Editing a minibinder against an Enterococcus DUF86 protein

The starting design is a helical minibinder of 85 residues that rests mainly its first and fourth helices against the target, a DUF86 domain-containing protein from Enterococcus. All structures and binding outcomes here are computational estimates, and none has been measured.

Target: MNEVIGCCQEIQRTIERFGDNPLLFQEDEDYQRSVRMCCIEIGEIFAYRLSDSFRYSLTECNWQQIIRMRHYLVHKENRRGYRRMDIWRFIHQDVPDLQKALEEKMRKEGERNFV

Starting design: MLRLTKRQWEALRRVAQRFIDRFNAGEPVTIEDLEQAIRESPALDADAVIRYVRGEGPQNARDALYAIVDLVVGNAEADAAEHHQ

Backbone model:
Amino acid sequence: MNEVIGCCQEIQRTIERFGDNPLLFQEDEDYQRSVRMCCIEIGEIFAYRLSDSFRYSLTECNWQQIIRMRHYLVHKENRRGYRRMDIWRFIHQDVPDLQKALEEKMRKEGERNFV
Amino acid sequence: MLRLTKRQWEALRRVAQRFIDRFNAGEPVTIEDLEQAIRESPALDADAVIRYVRGEGPQNARDALYAIVDLVVGNAEADAAEHHQ
Repeated sequence: MNEVIGCCQEIQRTIERFGDNPLLFQEDEDYQRSVRMCCIEIGEIFAYRLSDSFRYSLTECNWQQIIRMRHYLVHKENRRGYRRMDIWRFIHQDVPDLQKALEEKMRKEGERNFV
Repeated sequence: MLRLTKRQWEALRRVAQRFIDRFNAGEPVTIEDLEQAIRESPALDADAVIRYVRGEGPQNARDALYAIVDLVVGNAEADAAEHHQ
């Protein structure tokens, strides 16, 4: 879980560094590469390192989209239907939703450990 | 994709940039605001651009802005591809 939150934070730092501007994102390959690497890492953790039980417990985020985004970013032949703005929407909607869901899950687990 | 001349997609890019700045400043923006800015741009065929945006089915002003950005970037890429032969 901490690795995923770290990637979400790195995406936010990248947006702050390059600019919260979809025109800049679409025009700057370094911006795109920085975001792509984080999205691939998040999706890999969700596809291969988390249990089905854990994924299904995350009702506050679209974890299926997180896995699909990695698949798109890794496999060129699966680009059909994906536009550059799909990545931008993902990092402004699905990624913040994921971070919030994970932080809440960790908070609840900490409460159980104290009782 | 709606094809635009370079003068047209550069004008649309300026409209998009204005609304990106308004969104980042926290200003309330509507789809109607975007459509009006398109109408006020003398370089644009406003009816064609607005028809394109509406055809994308935006649910809010941010969706409409993102359709405009896609159109700008797609046209800029098409122009660049024509110069790599």

The binder's Ile20, Tyr66 and Val69 cover a nonpolar patch formed by the target's Pro22, Leu23, Met85 and Trp88. Around it, binder Arg13 pairs with target Glu27, while binder Glu56, Asp70 and Glu77 meet target Arg83 and Arg84. Each mutant is made from the best design so far, called the template, and compared with it.

The first mutant puts histidine in place of Asn24, tryptophan in place of Tyr66 and threonine in place of Glu77, a combination predicted to disfavor complex formation. His24 keeps a hydrogen bond to the backbone of target Asp20. Trp66 reaches the target's His92 and Gln93 but loses Pro22 and a hydrogen bond to Trp88, and Thr77 gives up the salt bridge to target Arg84. Either helix 4 edit could be responsible.

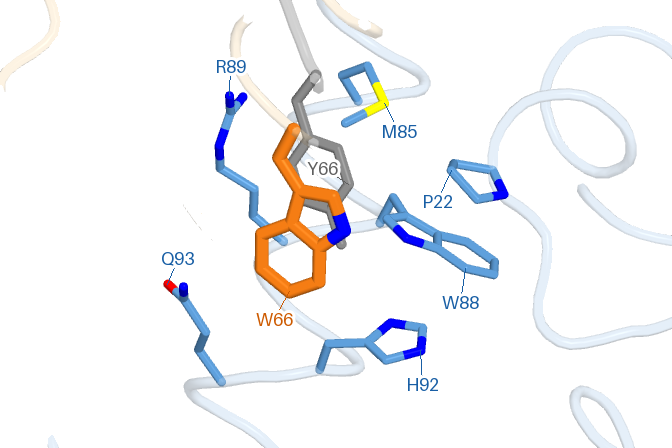
Tryptophan (orange) in place of Tyr66 (gray), with target residues including Pro22, Trp88 and His92 in blue. Throughout, dashed lines are the polar contacts of just the one model drawn; a bond that most other predictions lack is treated as absent in the text.

With threonine in place of Ile20, the binder is expected to underperform the template. This helix 1 isoleucine lies against the target's Asn21, Pro22 and Leu23. The smaller, more polar threonine loses Leu23, and binder Tyr66 also parts from target Pro22, suggesting poorer cover of the nonpolar patch.

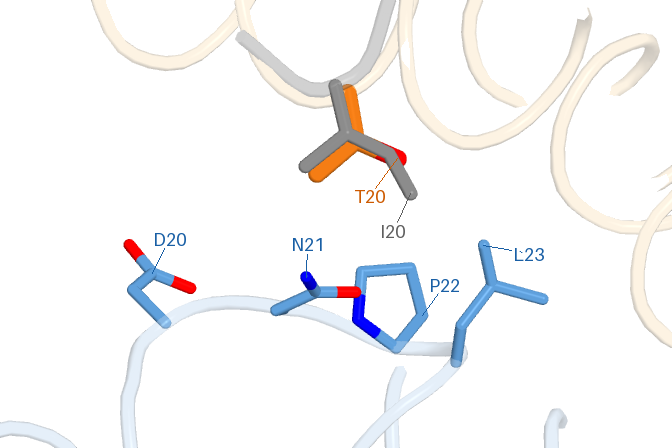
Threonine in place of Ile20, beside target Asn21, Pro22 and Leu23.

The mutant with tryptophan in place of Arg13 shows poorer predicted binding. From helix 1, the ring still touches the target's Leu23 and Glu27, but it cannot form arginine's salt bridge with the glutamate. Packing seems an incomplete substitute for charge.

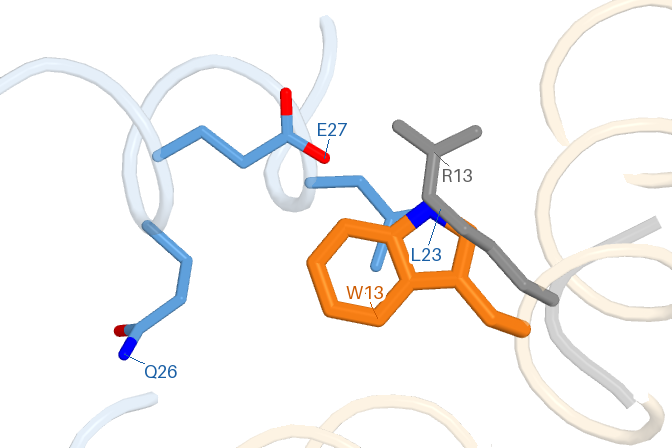
Tryptophan in place of Arg13, with target Leu23, Gln26 and Glu27.

For tryptophan in place of Ile20 and tyrosine in place of both Glu56 and Glu77, the computed change in binding is a large decrease. No reliable bound arrangement emerges, so the new contacts are unknown. The tyrosines remove the acids that pair with target Arg83 and Arg84, and tryptophan may crowd the space isoleucine fills.

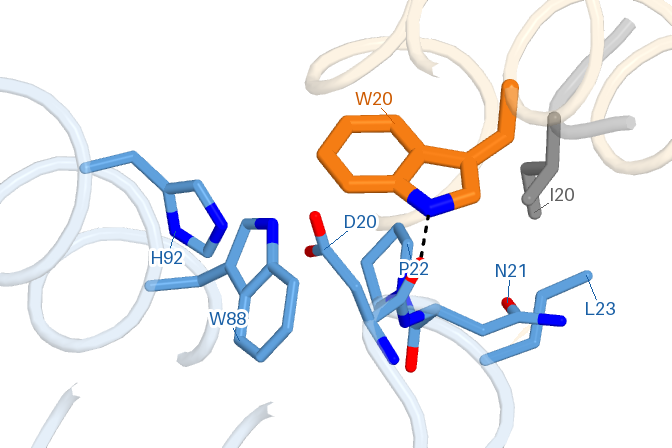
Tryptophan in place of Ile20, with target Pro22, Leu23 and Trp88.

Next come glutamate in place of Asp63, isoleucine in place of Tyr66 and tryptophan in place of Glu77, all on helix 4. Against the template, the predicted outcome is a large loss. The binder cannot be placed with confidence. Plausible causes include removing the ring that lies against target Trp88 and the charge that pairs with target Arg84.

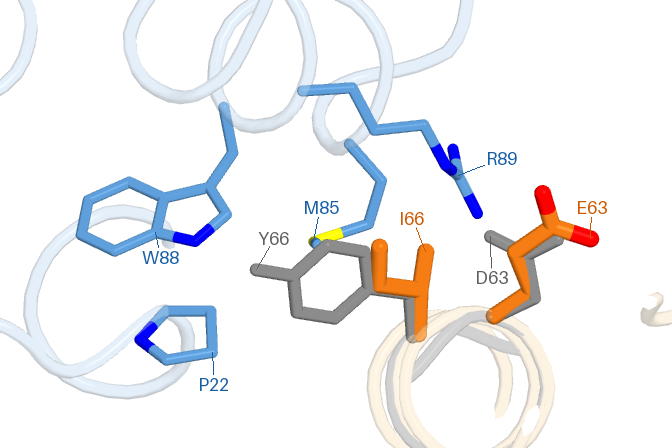
Isoleucine in place of Tyr66 and glutamate in place of Asp63, laid onto the template's pose near target Trp88 and Arg89.

With arginine in place of Glu40, aspartate in place of Arg51 and leucine in place of Ala67, predicted affinity stays about the same. Binder positions 40 and 51, on helices 2 and 3, make no lasting target contact with either charge. Position 67 merely trades a brush with target Arg89 for one with Arg83, so the interface probably changes little. The starting design remains the template.

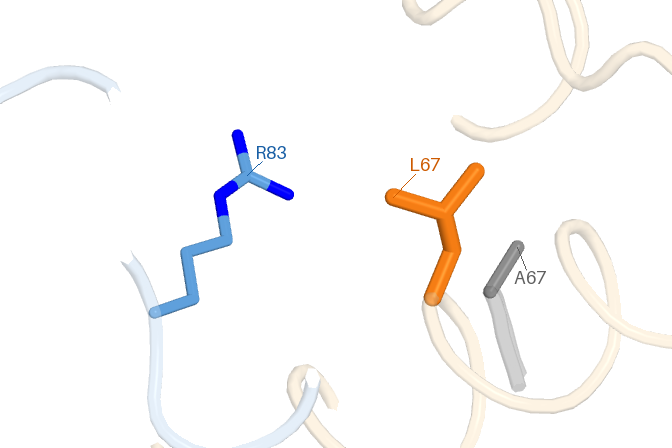
Leucine in place of Ala67, near target Arg83.

Glutamate in place of Asp70 is predicted to favor complex formation. On helix 4, the aspartate already forms a salt bridge with target Arg83 and touches target Met85. Glutamate keeps both contacts and also packs against the arginine. Its extra methylene group appears to give a better fit with the same charge. This mutant becomes the template, carrying Glu70 forward.

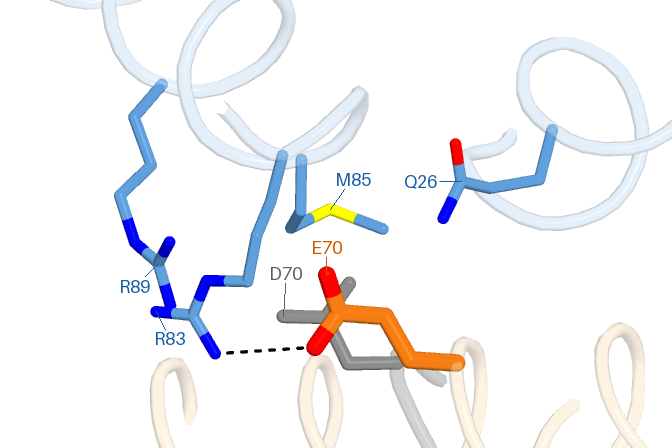
Glutamate in place of Asp70, with target Arg83 and Met85.

With alanine in place of Tyr66, the binder is expected to fall far short of the template. The tyrosine spans the target's Pro22, Met85, Trp88 and Arg89 and hydrogen bonds to Trp88, whereas alanine reaches only Met85. As a lone edit, this is good evidence that the large side chain anchors the modelled interface.

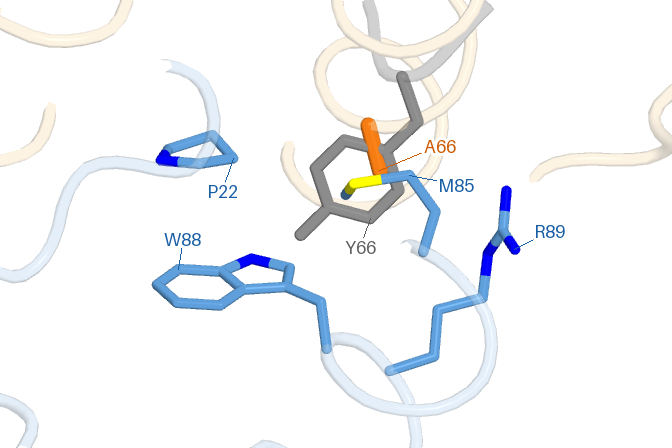
Alanine in place of Tyr66, with target Pro22, Met85, Trp88 and Arg89.

The mutant with arginine in place of Trp9 and isoleucine in place of both Val69 and Val72 shows poorer computed binding. Ile69 adds target Gln26 to valine's contacts, while Arg9 and Ile72 have no steady hold on the target. Binder Glu70, however, swaps its salt bridge to target Arg83 for a hydrogen bond to the backbone of target Met85. That swap may explain the loss, though it cannot be traced to one edit.

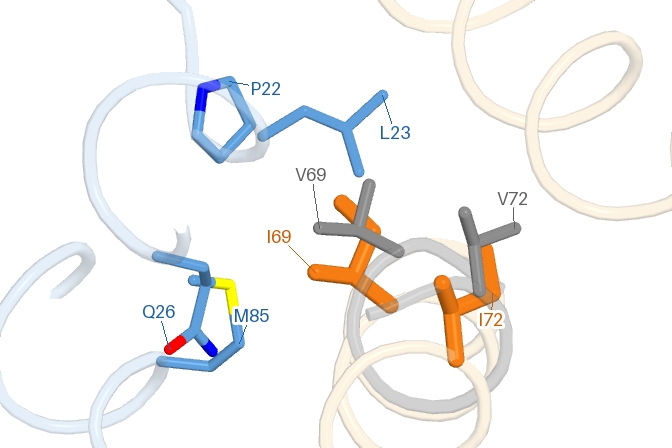
Isoleucine in place of Val69 and Val72, with target Leu23, Gln26 and Met85.

For serine in place of Arg13, the predicted change in binding is a large decrease. Serine loses the salt bridge to target Glu27 and only grazes target Leu23. Tryptophan, which keeps the leucine contact, costs less against its own template, suggesting that arginine contributes through both its charged tip and its long carbon chain.

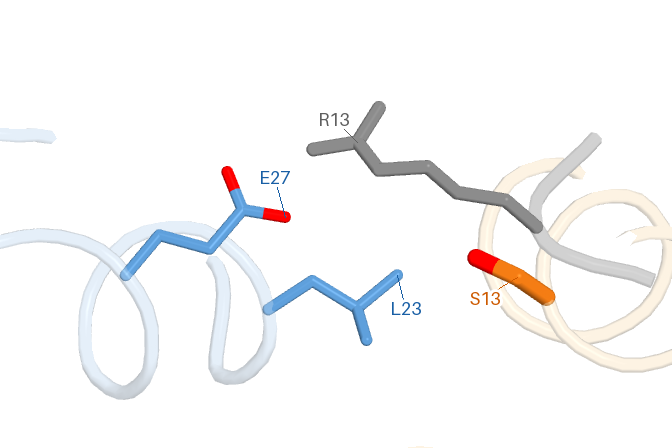
Serine in place of Arg13, with target Leu23 and Glu27.

The computed outcome for proline in place of Gln17, lysine in place of Asn24 and arginine in place of Tyr66 is a large loss. The resulting placement is too uncertain to read contacts from. Proline cannot reproduce glutamine's hydrogen bond to target Asn21 and may distort helix 1, while arginine replaces an aromatic ring with positive charge near target Arg89.

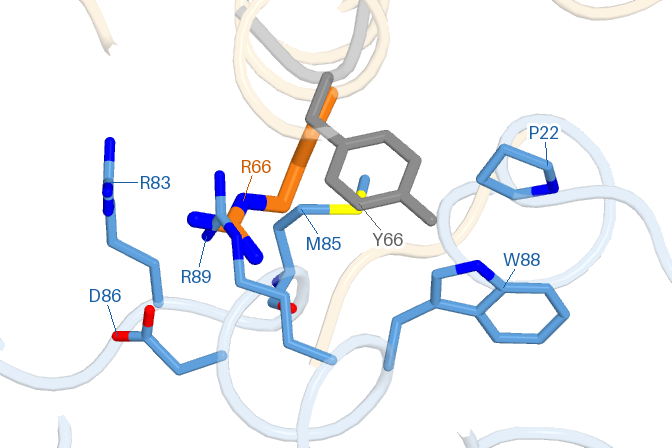
Arginine in place of Tyr66, laid onto the template's pose near target Met85, Trp88 and Arg89.

Proline in place of Val69 sharply worsens predicted affinity. Valine nestles against the target's Pro22, Leu23 and Met85, but the mutant finds no convincing way to dock. Proline lacks the backbone NH that a helix uses for hydrogen bonding, so it probably disturbs helix 4 close to the binder's Tyr66 and Glu70.

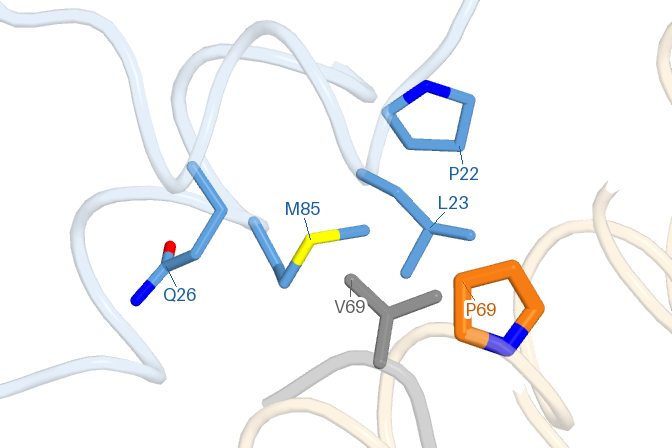
Proline in place of Val69, with target Pro22, Leu23 and Met85.

Tyrosine in place of Arg18, glutamine in place of Asn24 and isoleucine in place of Val69 are together predicted to favor complex formation. Position 18 has no stable target contact before or after, and Gln24 preserves the hydrogen bond to the backbone of target Asp20. Ile69 keeps the target's Pro22 and Leu23 and exchanges Met85 for Gln26. The same isoleucine appears in an earlier losing mutant, so credit belongs to the combination. All three edits join the template.

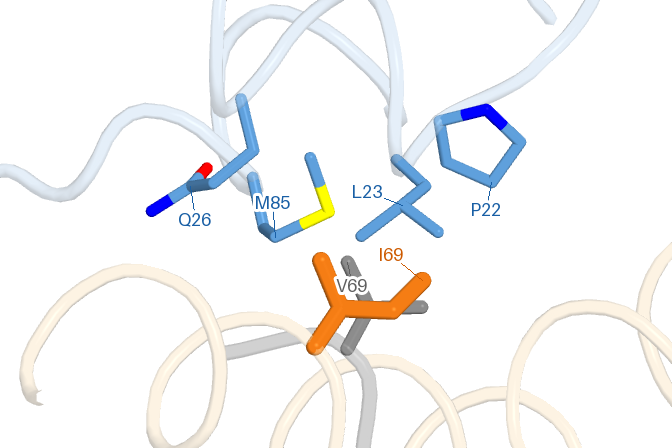
Isoleucine in place of Val69, with target Pro22, Leu23, Gln26 and Met85.

Given glutamine in place of Glu56, asparagine in place of Tyr66 and tyrosine in place of Glu70, the binder is expected to underperform the template by a wide margin. There is no dependable bound structure to inspect. The edits remove both acidic partners of target Arg83 along with the ring covering target Trp88, which probably undermines charge pairing and packing at once.

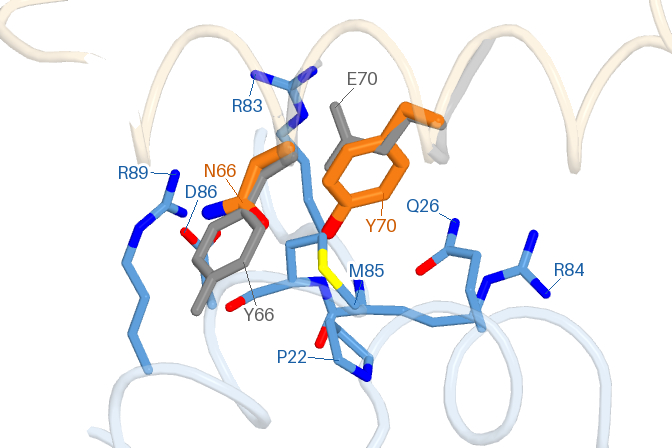
Tyrosine in place of Glu70 and asparagine in place of Tyr66, laid onto the template's pose near target Arg83, Met85 and Arg89.

The mutant with alanine in place of Glu70 shows far poorer predicted binding. Alanine gives up the target's Arg83 and Met85 and only skims its Gln26 and Gly81. Binder Glu56, on helix 3, loses its own salt bridge to that arginine too, so Glu70 may help position their shared partner.

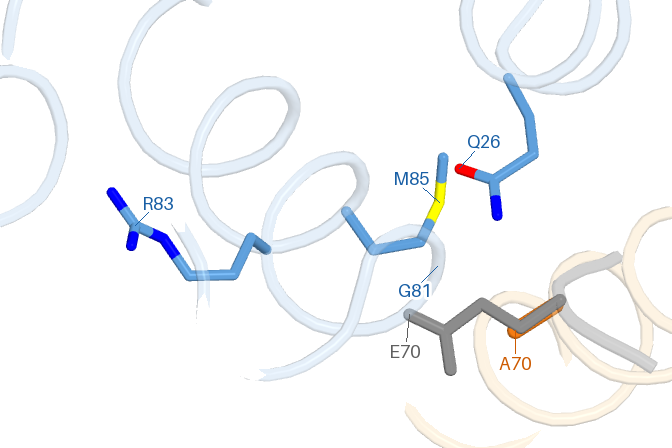
Alanine in place of Glu70, with target Gln26, Gly81, Arg83 and Met85.

For glutamate in place of Tyr52, valine in place of Ala64 and valine in place of Ile69, the computed change in binding is a large decrease. Val69 no longer reaches target Gln26, and binder Val73 leaves target Glu27. Binder Glu56 and Asp63 lose their salt bridges to target Arg83 and Arg89, respectively, although binder Glu70 gains one to Arg89. Positions 52 and 64 make no consistent target contact, so any effect of theirs is presumably indirect.

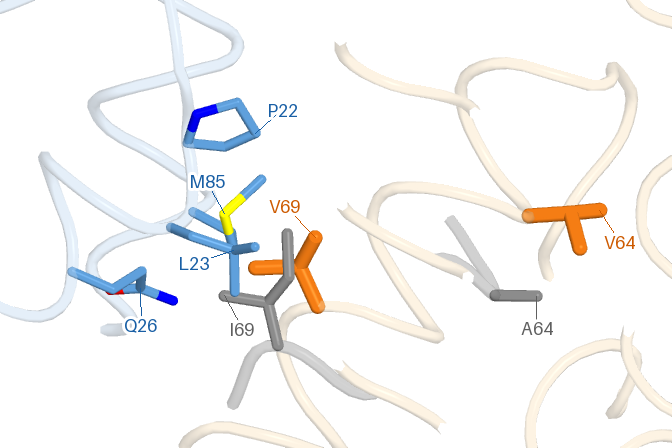
Valine in place of Ile69 and Ala64, with target Pro22, Leu23 and Gln26.

The best design overall carries Tyr18, Gln24, Ile69 and Glu70, and is predicted to bind far better than the start.

Final design: MLRLTKRQWEALRRVAQYFIDRFQAGEPVTIEDLEQAIRESPALDADAVIRYVRGEGPQNARDALYAIIELVVGNAEADAAEHHQ

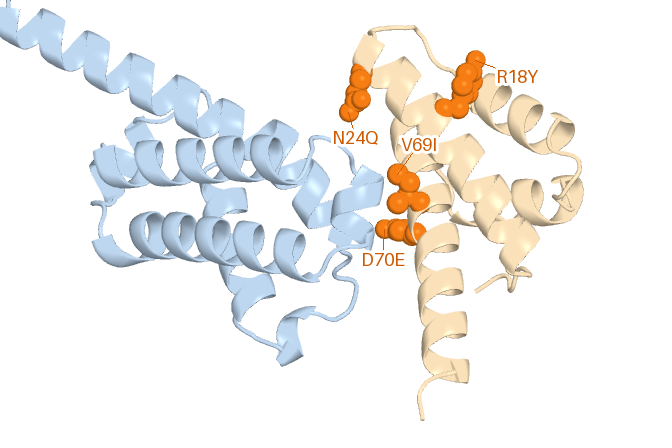
The final complex, with the target pale blue, the binder pale orange and side chains that differ from the start as orange spheres.

The predictions favor a binder that covers the target's nonpolar patch with tyrosine at 66, isoleucine at 20 and a branched nonpolar residue at 69. Around that center they favor complementary charges: arginine at 13 for target Glu27, glutamate rather than aspartate at 70 for target Arg83, and acids at 56, 63 and 77 for target Arg83, Arg89 and Arg84, though those three are never edited alone. Glutamines at 17 and 24 supply hydrogen bonds to the target's Asp20 and Asn21 loop. The predictions argue against shrinking binder positions 13, 20, 66 or 70, removing the paired charges, or putting proline in the contacting helices.